Researcher: The target is a phosphoesterase from a Nitrospinota bacterium.

Target sequence: MKLGLISDSHDRIPLVEKAVEIFNGANLDAVLHCGDFVSPFSMLPFQRLQTPFYAVFGNNDGEKAGLSKLFKENGWVLNDRPWTLELDGKRIAMLHEPTRMDEIIMKGGLDLIVFGHTHDKYFQRSGETLVVNPGEACGWVKGAASISIVDLEKSENTFINL

Starting nanobody: QVQLQESGGGLVQAGGSLRLSCAASGSSFRLLSVDWDRQAPGKQRELVATISDRLPPIYADSVKGRFTISRDNAKNTVYLQMNSLKPEDTAVYYCNAAVSLTEYYNKVYWGQGTQVTVSS

Backbone model:
Amino acid sequence: MKLGLISDSHDRIPLVEKAVEIFNGANLDAVLHCGDFVSPFSMLPFQRLQTPFYAVFGNNDGEKAGLSKLFKENGWVLNDRPWTLELDGKRIAMLHEPTRMDEIIMKGGLDLIVFGHTHDKYFQRSGETLVVNPGEACGWVKGAASISIVDLEKSENTFINL
Amino acid sequence: QVQLQESGGGLVQAGGSLRLSCAASGSSFRLLSVDWDRQAPGKQRELVATISDRLPPIYADSVKGRFTISRDNAKNTVYLQMNSLKPEDTAVYYCNAAVSLTEYYNKVYWGQGTQVTVSS
Repeated sequence: MKLGLISDSHDRIPLVEKAVEIFNGANLDAVLHCGDFVSPFSMLPFQRLQTPFYAVFGNNDGEKAGLSKLFKENGWVLNDRPWTLELDGKRIAMLHEPTRMDEIIMKGGLDLIVFGHTHDKYFQRSGETLVVNPGEACGWVKGAASISIVDLEKSENTFINL
Repeated sequence: QVQLQESGGGLVQAGGSLRLSCAASGSSFRLLSVDWDRQAPGKQRELVATISDRLPPIYADSVKGRFTISRDNAKNTVYLQMNSLKPEDTAVYYCNAAVSLTEYYNKVYWGQGTQVTVSS
């Protein structure tokens, strides 16, 4: 299973557009967004995404009704964090803030934890679980915009600059 | 490529101590995290302890207070100090390492395991 990971896009529409183009070229099973989109309008580029799309709210996502309506209209799935989902037998926890990470890791039974909020690229393995932050898609806080692709079968992660 | 070499297993009496080592070698890599897992006969593999760059060490409840994980960055080696060993600690112990091979590429490598046997 290969997943596209994006977080903290903060209304940076041109970089979201670039991310969607890269994801569509990568033969992915799904794309996950770990929050801080900010406006519903910034999500319109995902209408061209060729995979299922799953997301969680971040702390800067104040337009909740507008975001929820847009996701529903496009057949995308949006939940509050933390959210555990199953895709083809793989168990995935989507967070925004990395709070209680040690409790989530020690419970076990997860193939992947994806989070955002810190704007830092991150990769770790704990037990059978990969833990990934794709960095910020907006590029404003740390000065470098990124997304990532994770291969759960190979236990590999690749960061891609936007 | 990265290779992991486990050592320090063996036979010990209950109440004794062992120190496991996991040495990582290869060209152009940085250790991000190392786990010690264990598997007893007929049981599922379980996480014992983990150490990383970003989080405090994490321990399974069954070993907390008895086991200590540590790392020597100069040697790219991670240790598991196992004190007050019990017969239920008998298992094959595996190290697994997450590494950065380049600034942009991460991969996990697996050890072959080392046997720990605790006699009563």

Modeller: All structures and binding effects here are computed, and confirming them would take experiments.

Researcher: Numbering sequentially along each chain, what does Y to E at position 59 of the nanobody do?

Modeller: The mutant is level with its parent in silico and is not kept. Either residue only grazes target M106, so this CDR2 position seems to contribute little.

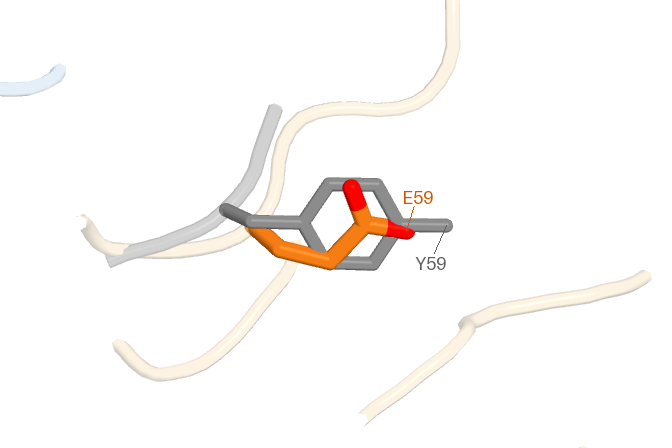
Position 59, Y to E, with no target residue near enough to draw; close-ups show old side chains gray, new ones orange and target residues blue. Each close-up shows one of several predicted models, with close polar atoms joined by dashes; some don't hold up in repeat predictions, and the text doesn't count them.

Researcher: And I to V at position 58 with A to L at 98?

Modeller: The modelled interface deteriorates sharply, leaving no reliable pose. In the parent, I58 rests against target D102 and M106, and A98 in CDR3 against target F123 and Q124. Leucine may crowd a snug site, but the shorter valine could also be responsible.

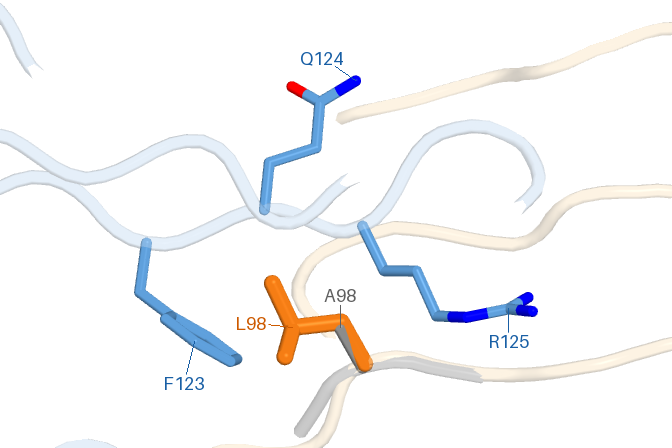
Position 98, A to L, overlaid on the parent's pose beside target F123, Q124 and R125.

Researcher: What about S to G at position 52 and Y to N at 105?

Modeller: The prediction hardly moves, so the parent stays. Glycine gives up serine's hydrogen bond to target Q124, while N105 trades tyrosine's bonding and packing with target E156 for a hydrogen bond to T158. Neither original side chain looks essential.

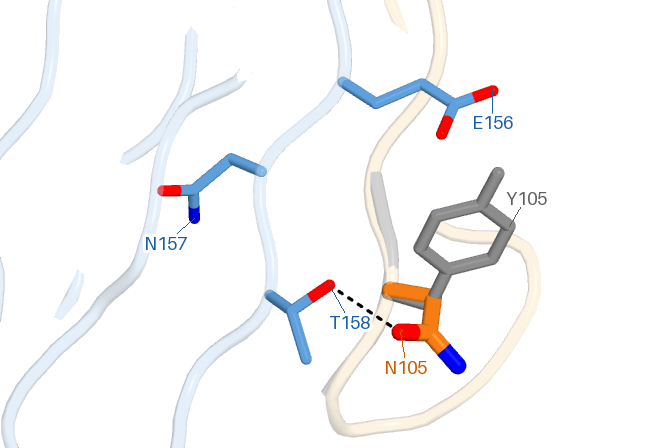
Position 105, Y to N, with target E156, N157 and T158.

Researcher: D to N at position 35, together with S to R at 52?

Modeller: This mutant outperforms the parent in silico and replaces it. R52 forms a salt bridge with target D102 and lies along Q124. In CDR1, N35 still touches target S126 but loses aspartate's salt bridge to R125 and hydrogen bond to the G127 backbone. Binder R54 also leaves target Y122. The new charge pair plausibly outweighs these losses.

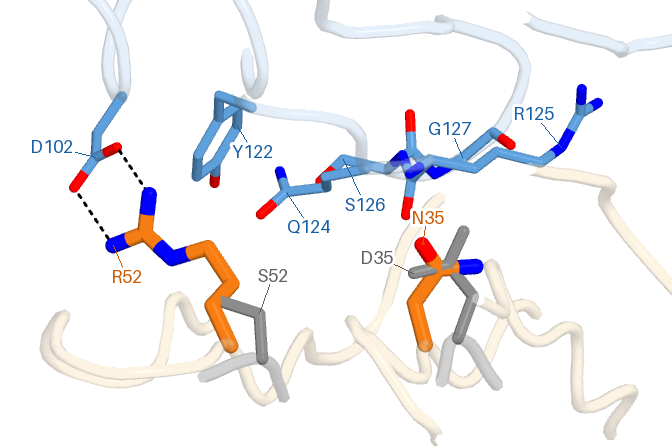
Positions 35, D to N, and 52, S to R, with target D102, Y122 and Q124 through G127.

Researcher: How about T to V at position 50 and Y to R at 104?

Modeller: The modelled interface is essentially as good as before, and neither is kept. V50 settles against target S126, and binder N96 gains a hydrogen bond to target R125. R104 keeps the backbone pairing with target F159 but loses N161, so gains and losses may cancel.

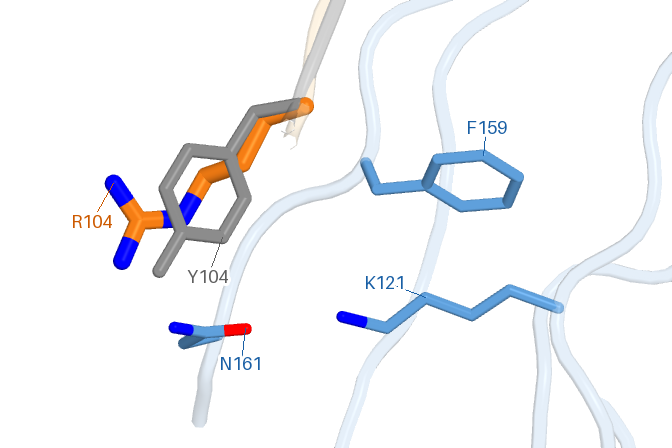
Position 104, Y to R, with target K121, F159 and N161.

Researcher: R to I at position 52, alone?

Modeller: It underperforms badly in silico. Isoleucine still touches target Q124 but cannot form the salt bridge to D102, and binder S33 loses its packing against Q124. That suggests arginine's reach and charge matter here.

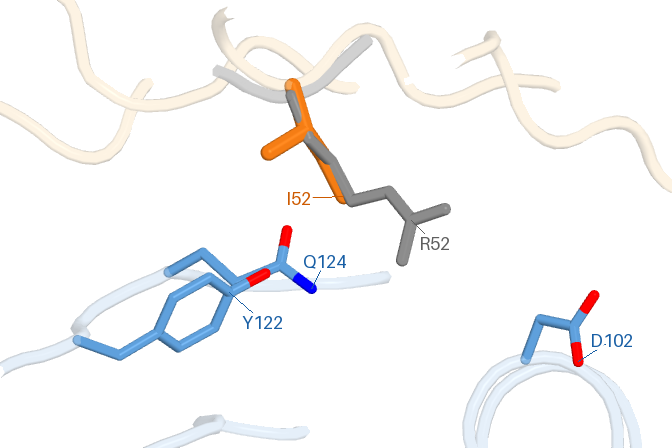
Position 52, R to I, with target D102, Y122 and Q124.

Researcher: Take A to E at position 98, Y to H at 104, N to S at 106 and K to R at 107.

Modeller: The modelled interface deteriorates severely, with no dependable placement. The parent's CDR3 pairs backbone to backbone with target N157 and F159, and its K107 makes a salt bridge with target E156. A charge against target F123 could be costly, but no mutation is isolated.

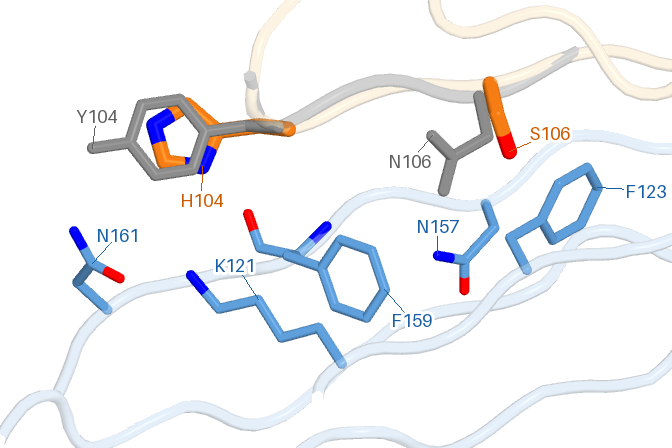
Positions 106, N to S, and 104, Y to H, overlaid on the parent's pose near target F123, N157, F159 and N161.

Researcher: What of N to D at position 35, R to S at 52, V to A at 99 and N to Q at 106?

Modeller: In silico, the mutant underperforms by a wide margin. Q106 preserves asparagine's contacts and adds target F159, while position 99 has no lasting contact either way. D35 bonds to the target's G127 backbone, and binder R54 pairs with target D120. S52 bonds to target Q124 but forfeits the D102 salt bridge, which may explain part of the drop.

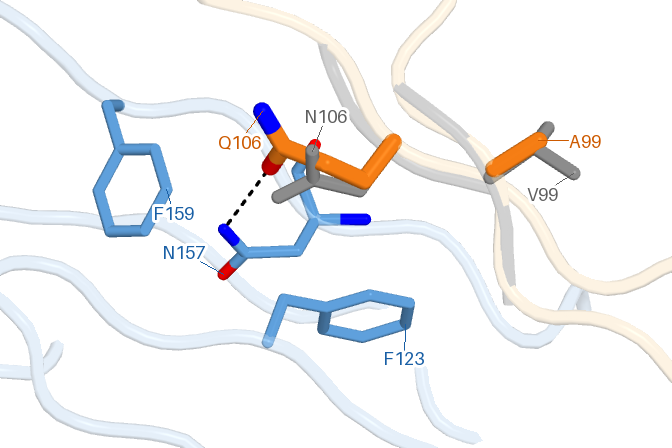
Positions 106, N to Q, and 99, V to A, with target F123, N157 and F159.

Researcher: Next, S to V at position 33, Y to H at 104, Y to K at 105 and V to Y at 108?

Modeller: A steep deterioration of the modelled interface follows, and the pose is uncertain. The parent's S33 bonds to the backbone of target R125, and its V108 nestles among target F123, R125 and S155. Losing the hydroxyl or forcing in a ring might each hurt.

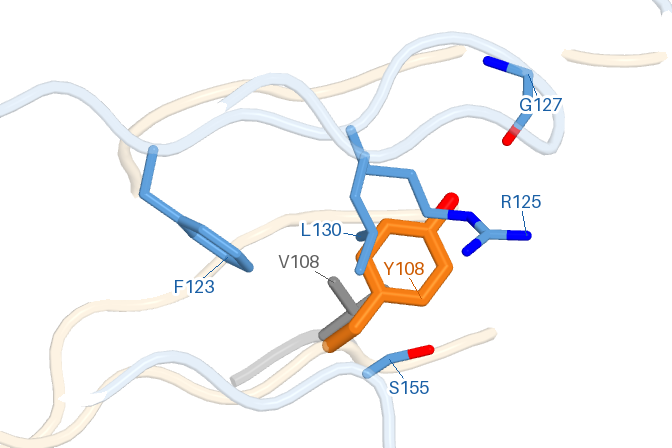
Position 108, V to Y, overlaid on the parent's pose near target F123, R125, L130 and S155.

Researcher: Just N to I at position 106?

Modeller: That alone underperforms heavily in silico, with no trustworthy pose. Asparagine lies against target F123 and bonds to N157 through both backbone and side chain. Isoleucine lacks the amide, and its branching may disturb the backbone pairing.

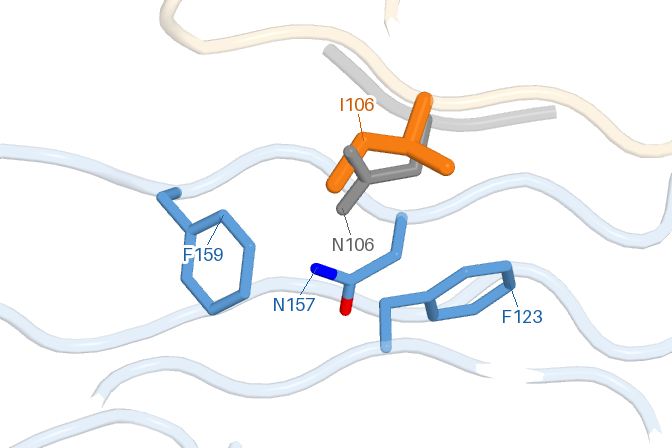
Position 106, N to I, with target F123, N157 and F159.

Researcher: N to L at position 35 with R to I at 52?

Modeller: The modelled interface deteriorates greatly, and no convincing pose emerges. I52 is already damaging alone, so the effect of leucine beside target S126 remains unclear.

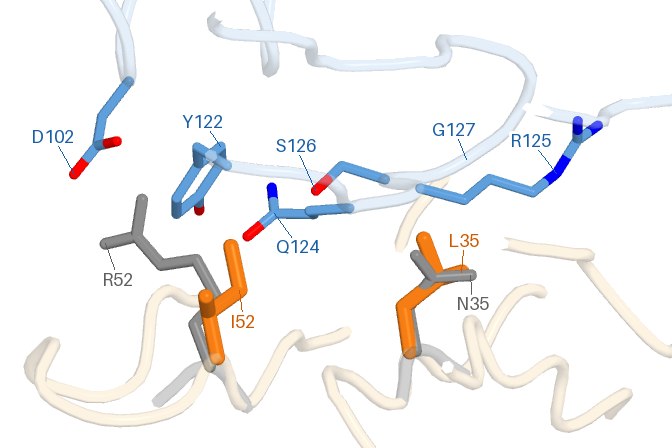
Positions 52, R to I, and 35, N to L, overlaid on the parent's pose near target D102, Q124 and S126.

Researcher: Consider L to I at position 32, S to Y at 33, A to P at 98 and N to D at 106.

Modeller: This mutant underperforms drastically in silico and cannot be placed with confidence. All the original residues touch target F123 or Q124, L32 included. Tyrosine's bulk, proline's rigidity and aspartate's charge are all possible causes.

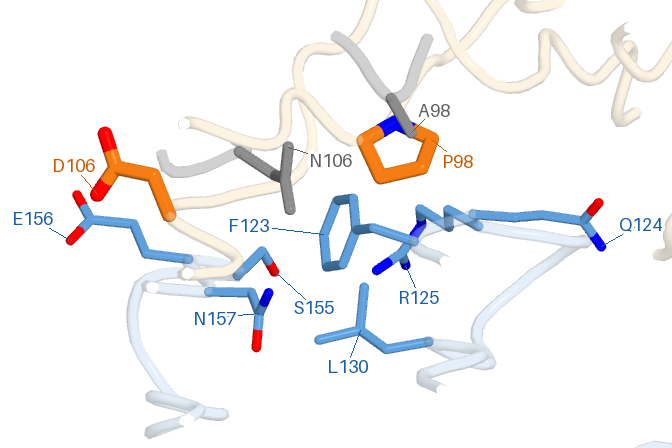
Positions 106, N to D, and 98, A to P, overlaid on the parent's pose near target F123, Q124 and N157.

Researcher: Y to F at position 104?

Modeller: The modelled interface improves, making this the parent. Phenylalanine keeps the backbone bond to target F159 and the packing against F159 and N161, losing the hydrogen bond to N161. Binder T50 now meets target S126. The hydroxyl appears dispensable, though the contacts do not fully explain the gain.

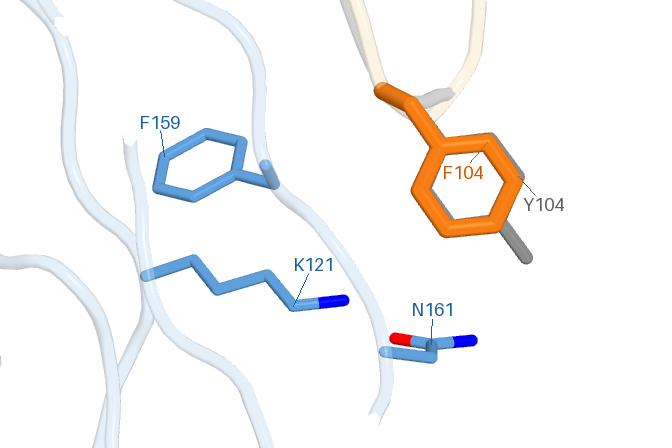
Position 104, Y to F, with target K121, F159 and N161.

Researcher: Then N to R at position 35, D to V at 53, N to W at 96 and A to Q at 98?

Modeller: It underperforms severely in silico, without a credible pose. In this parent, N35 touches target S126 and bonds to the G127 backbone, while D53 and N96 only brush the target. R35 could repel target R125, and W96 or Q98 could crowd the interface.

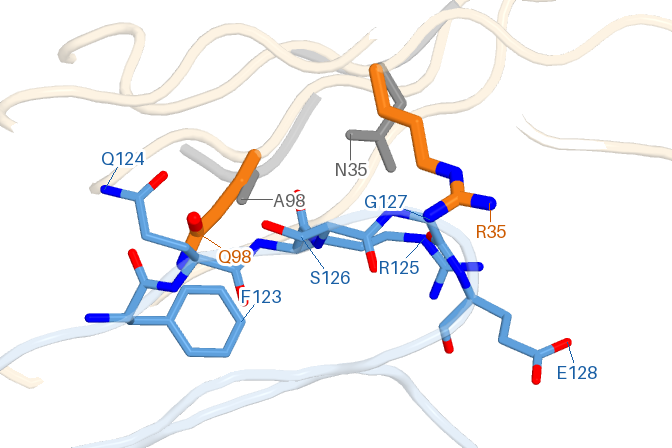
Positions 35, N to R, and 98, A to Q, overlaid on the parent's pose near target F123 through E128.

Researcher: S to G at position 33, T to F at 50, A to E at 98 and N to D at 106?

Modeller: The modelled interface deteriorates markedly, and the binding mode is unresolved. Glycine removes a hydroxyl near target R125, phenylalanine adds bulk by S126, and acids now flank target F123. Their effects cannot be separated.

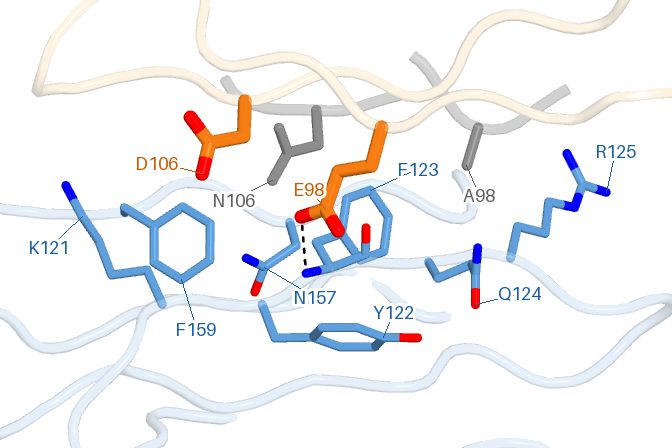
Positions 106, N to D, and 98, A to E, near target F123, Q124, N157 and F159.

Researcher: What happens with T to E at position 50 and R to Y at 52?

Modeller: The mutant underperforms in silico. E50 bonds to the target's G127 backbone and Y52 to target S126, but the D102 salt bridge disappears. Binder S33, N35 and L47 also lose packing against target Q124, S126 and M106, respectively. The added hydrogen bonds apparently do not compensate.

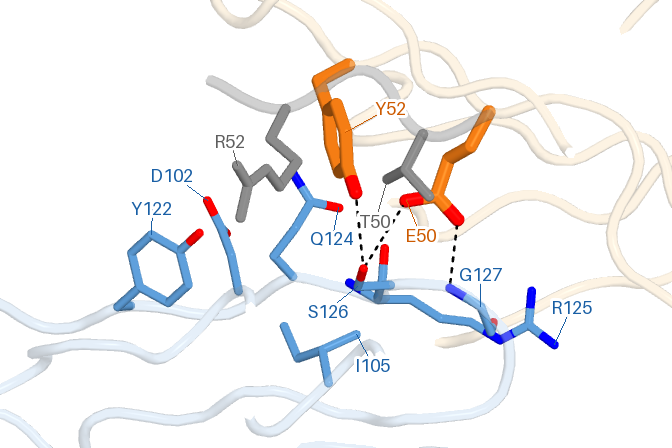
Positions 52, R to Y, and 50, T to E, near target D102, Q124, S126 and G127.

Researcher: L to Y at position 32 and D to N at 53?

Modeller: The modelled interface deteriorates strongly, leaving the pose in doubt. D53 only skims target Q124, whereas L32 sits against target F123, so the larger ring is the likelier cause, though not isolated.

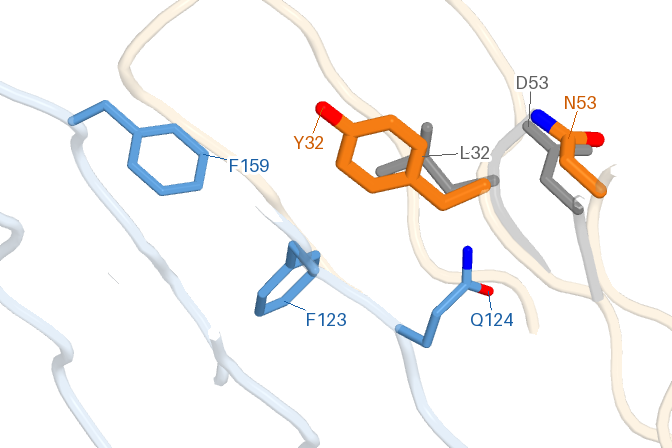
Positions 32, L to Y, and 53, D to N, overlaid on the parent's pose near target F123, Q124 and F159.

Researcher: N to D at position 35, R to L at 54, I to L at 58 and N to V at 96?

Modeller: This combination outperforms the parent in silico and is kept. Target R125 gains salt bridges from D35 and framework D37, and packing from V96, while losing binder W110. L58 holds target D102 and M106 but not I105, binder T50 leaves target S126, and position 54 has no steady contact either way. Better pairing around R125 is a plausible reason, though no mutation is isolated.

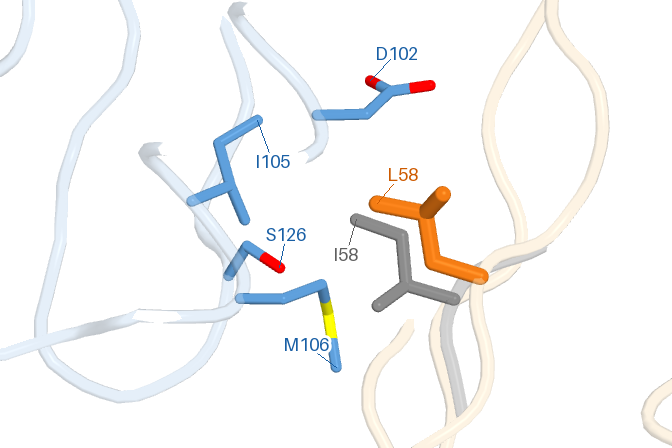
Position 58, I to L, with target D102, I105, M106 and S126.

Researcher: Which design is best overall?

Modeller: That last mutant, which far outperforms the start in silico and has a confidently predicted interface. It carries R52, L54, L58, V96 and F104, with D35 restored.

Final nanobody: QVQLQESGGGLVQAGGSLRLSCAASGSSFRLLSVDWDRQAPGKQRELVATIRDLLPPLYADSVKGRFTISRDNAKNTVYLQMNSLKPEDTAVYYCVAAVSLTEFYNKVYWGQGTQVTVSS

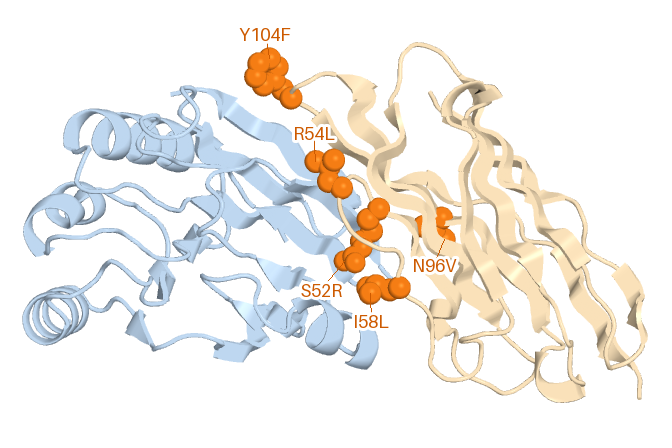
The final complex, with the target pale blue, the binder pale orange and side chains differing from the start as orange spheres.

Researcher: What does this target want from a binder?

Modeller: The predictions favor complementary charges: binder R52 for target D102, and D35 and D37 for target R125, although binder R45 remains close to that like charge. They favor CDR3 backbone pairing with target S155, N157 and F159, supported by an amide at 106 and phenylalanine at 104. The best design surrounds target F123 with aliphatic L32, A98 and V108, keeps small, polar S33 by the R125 backbone, and covers target M106 with L47 and L58. Positions 59 and 105 appear more tolerant.

The predictions argue against losing arginine at 52 or placing isoleucine at 106. Bulk or charge around target F123 also looks risky, though that evidence comes only from combined mutations.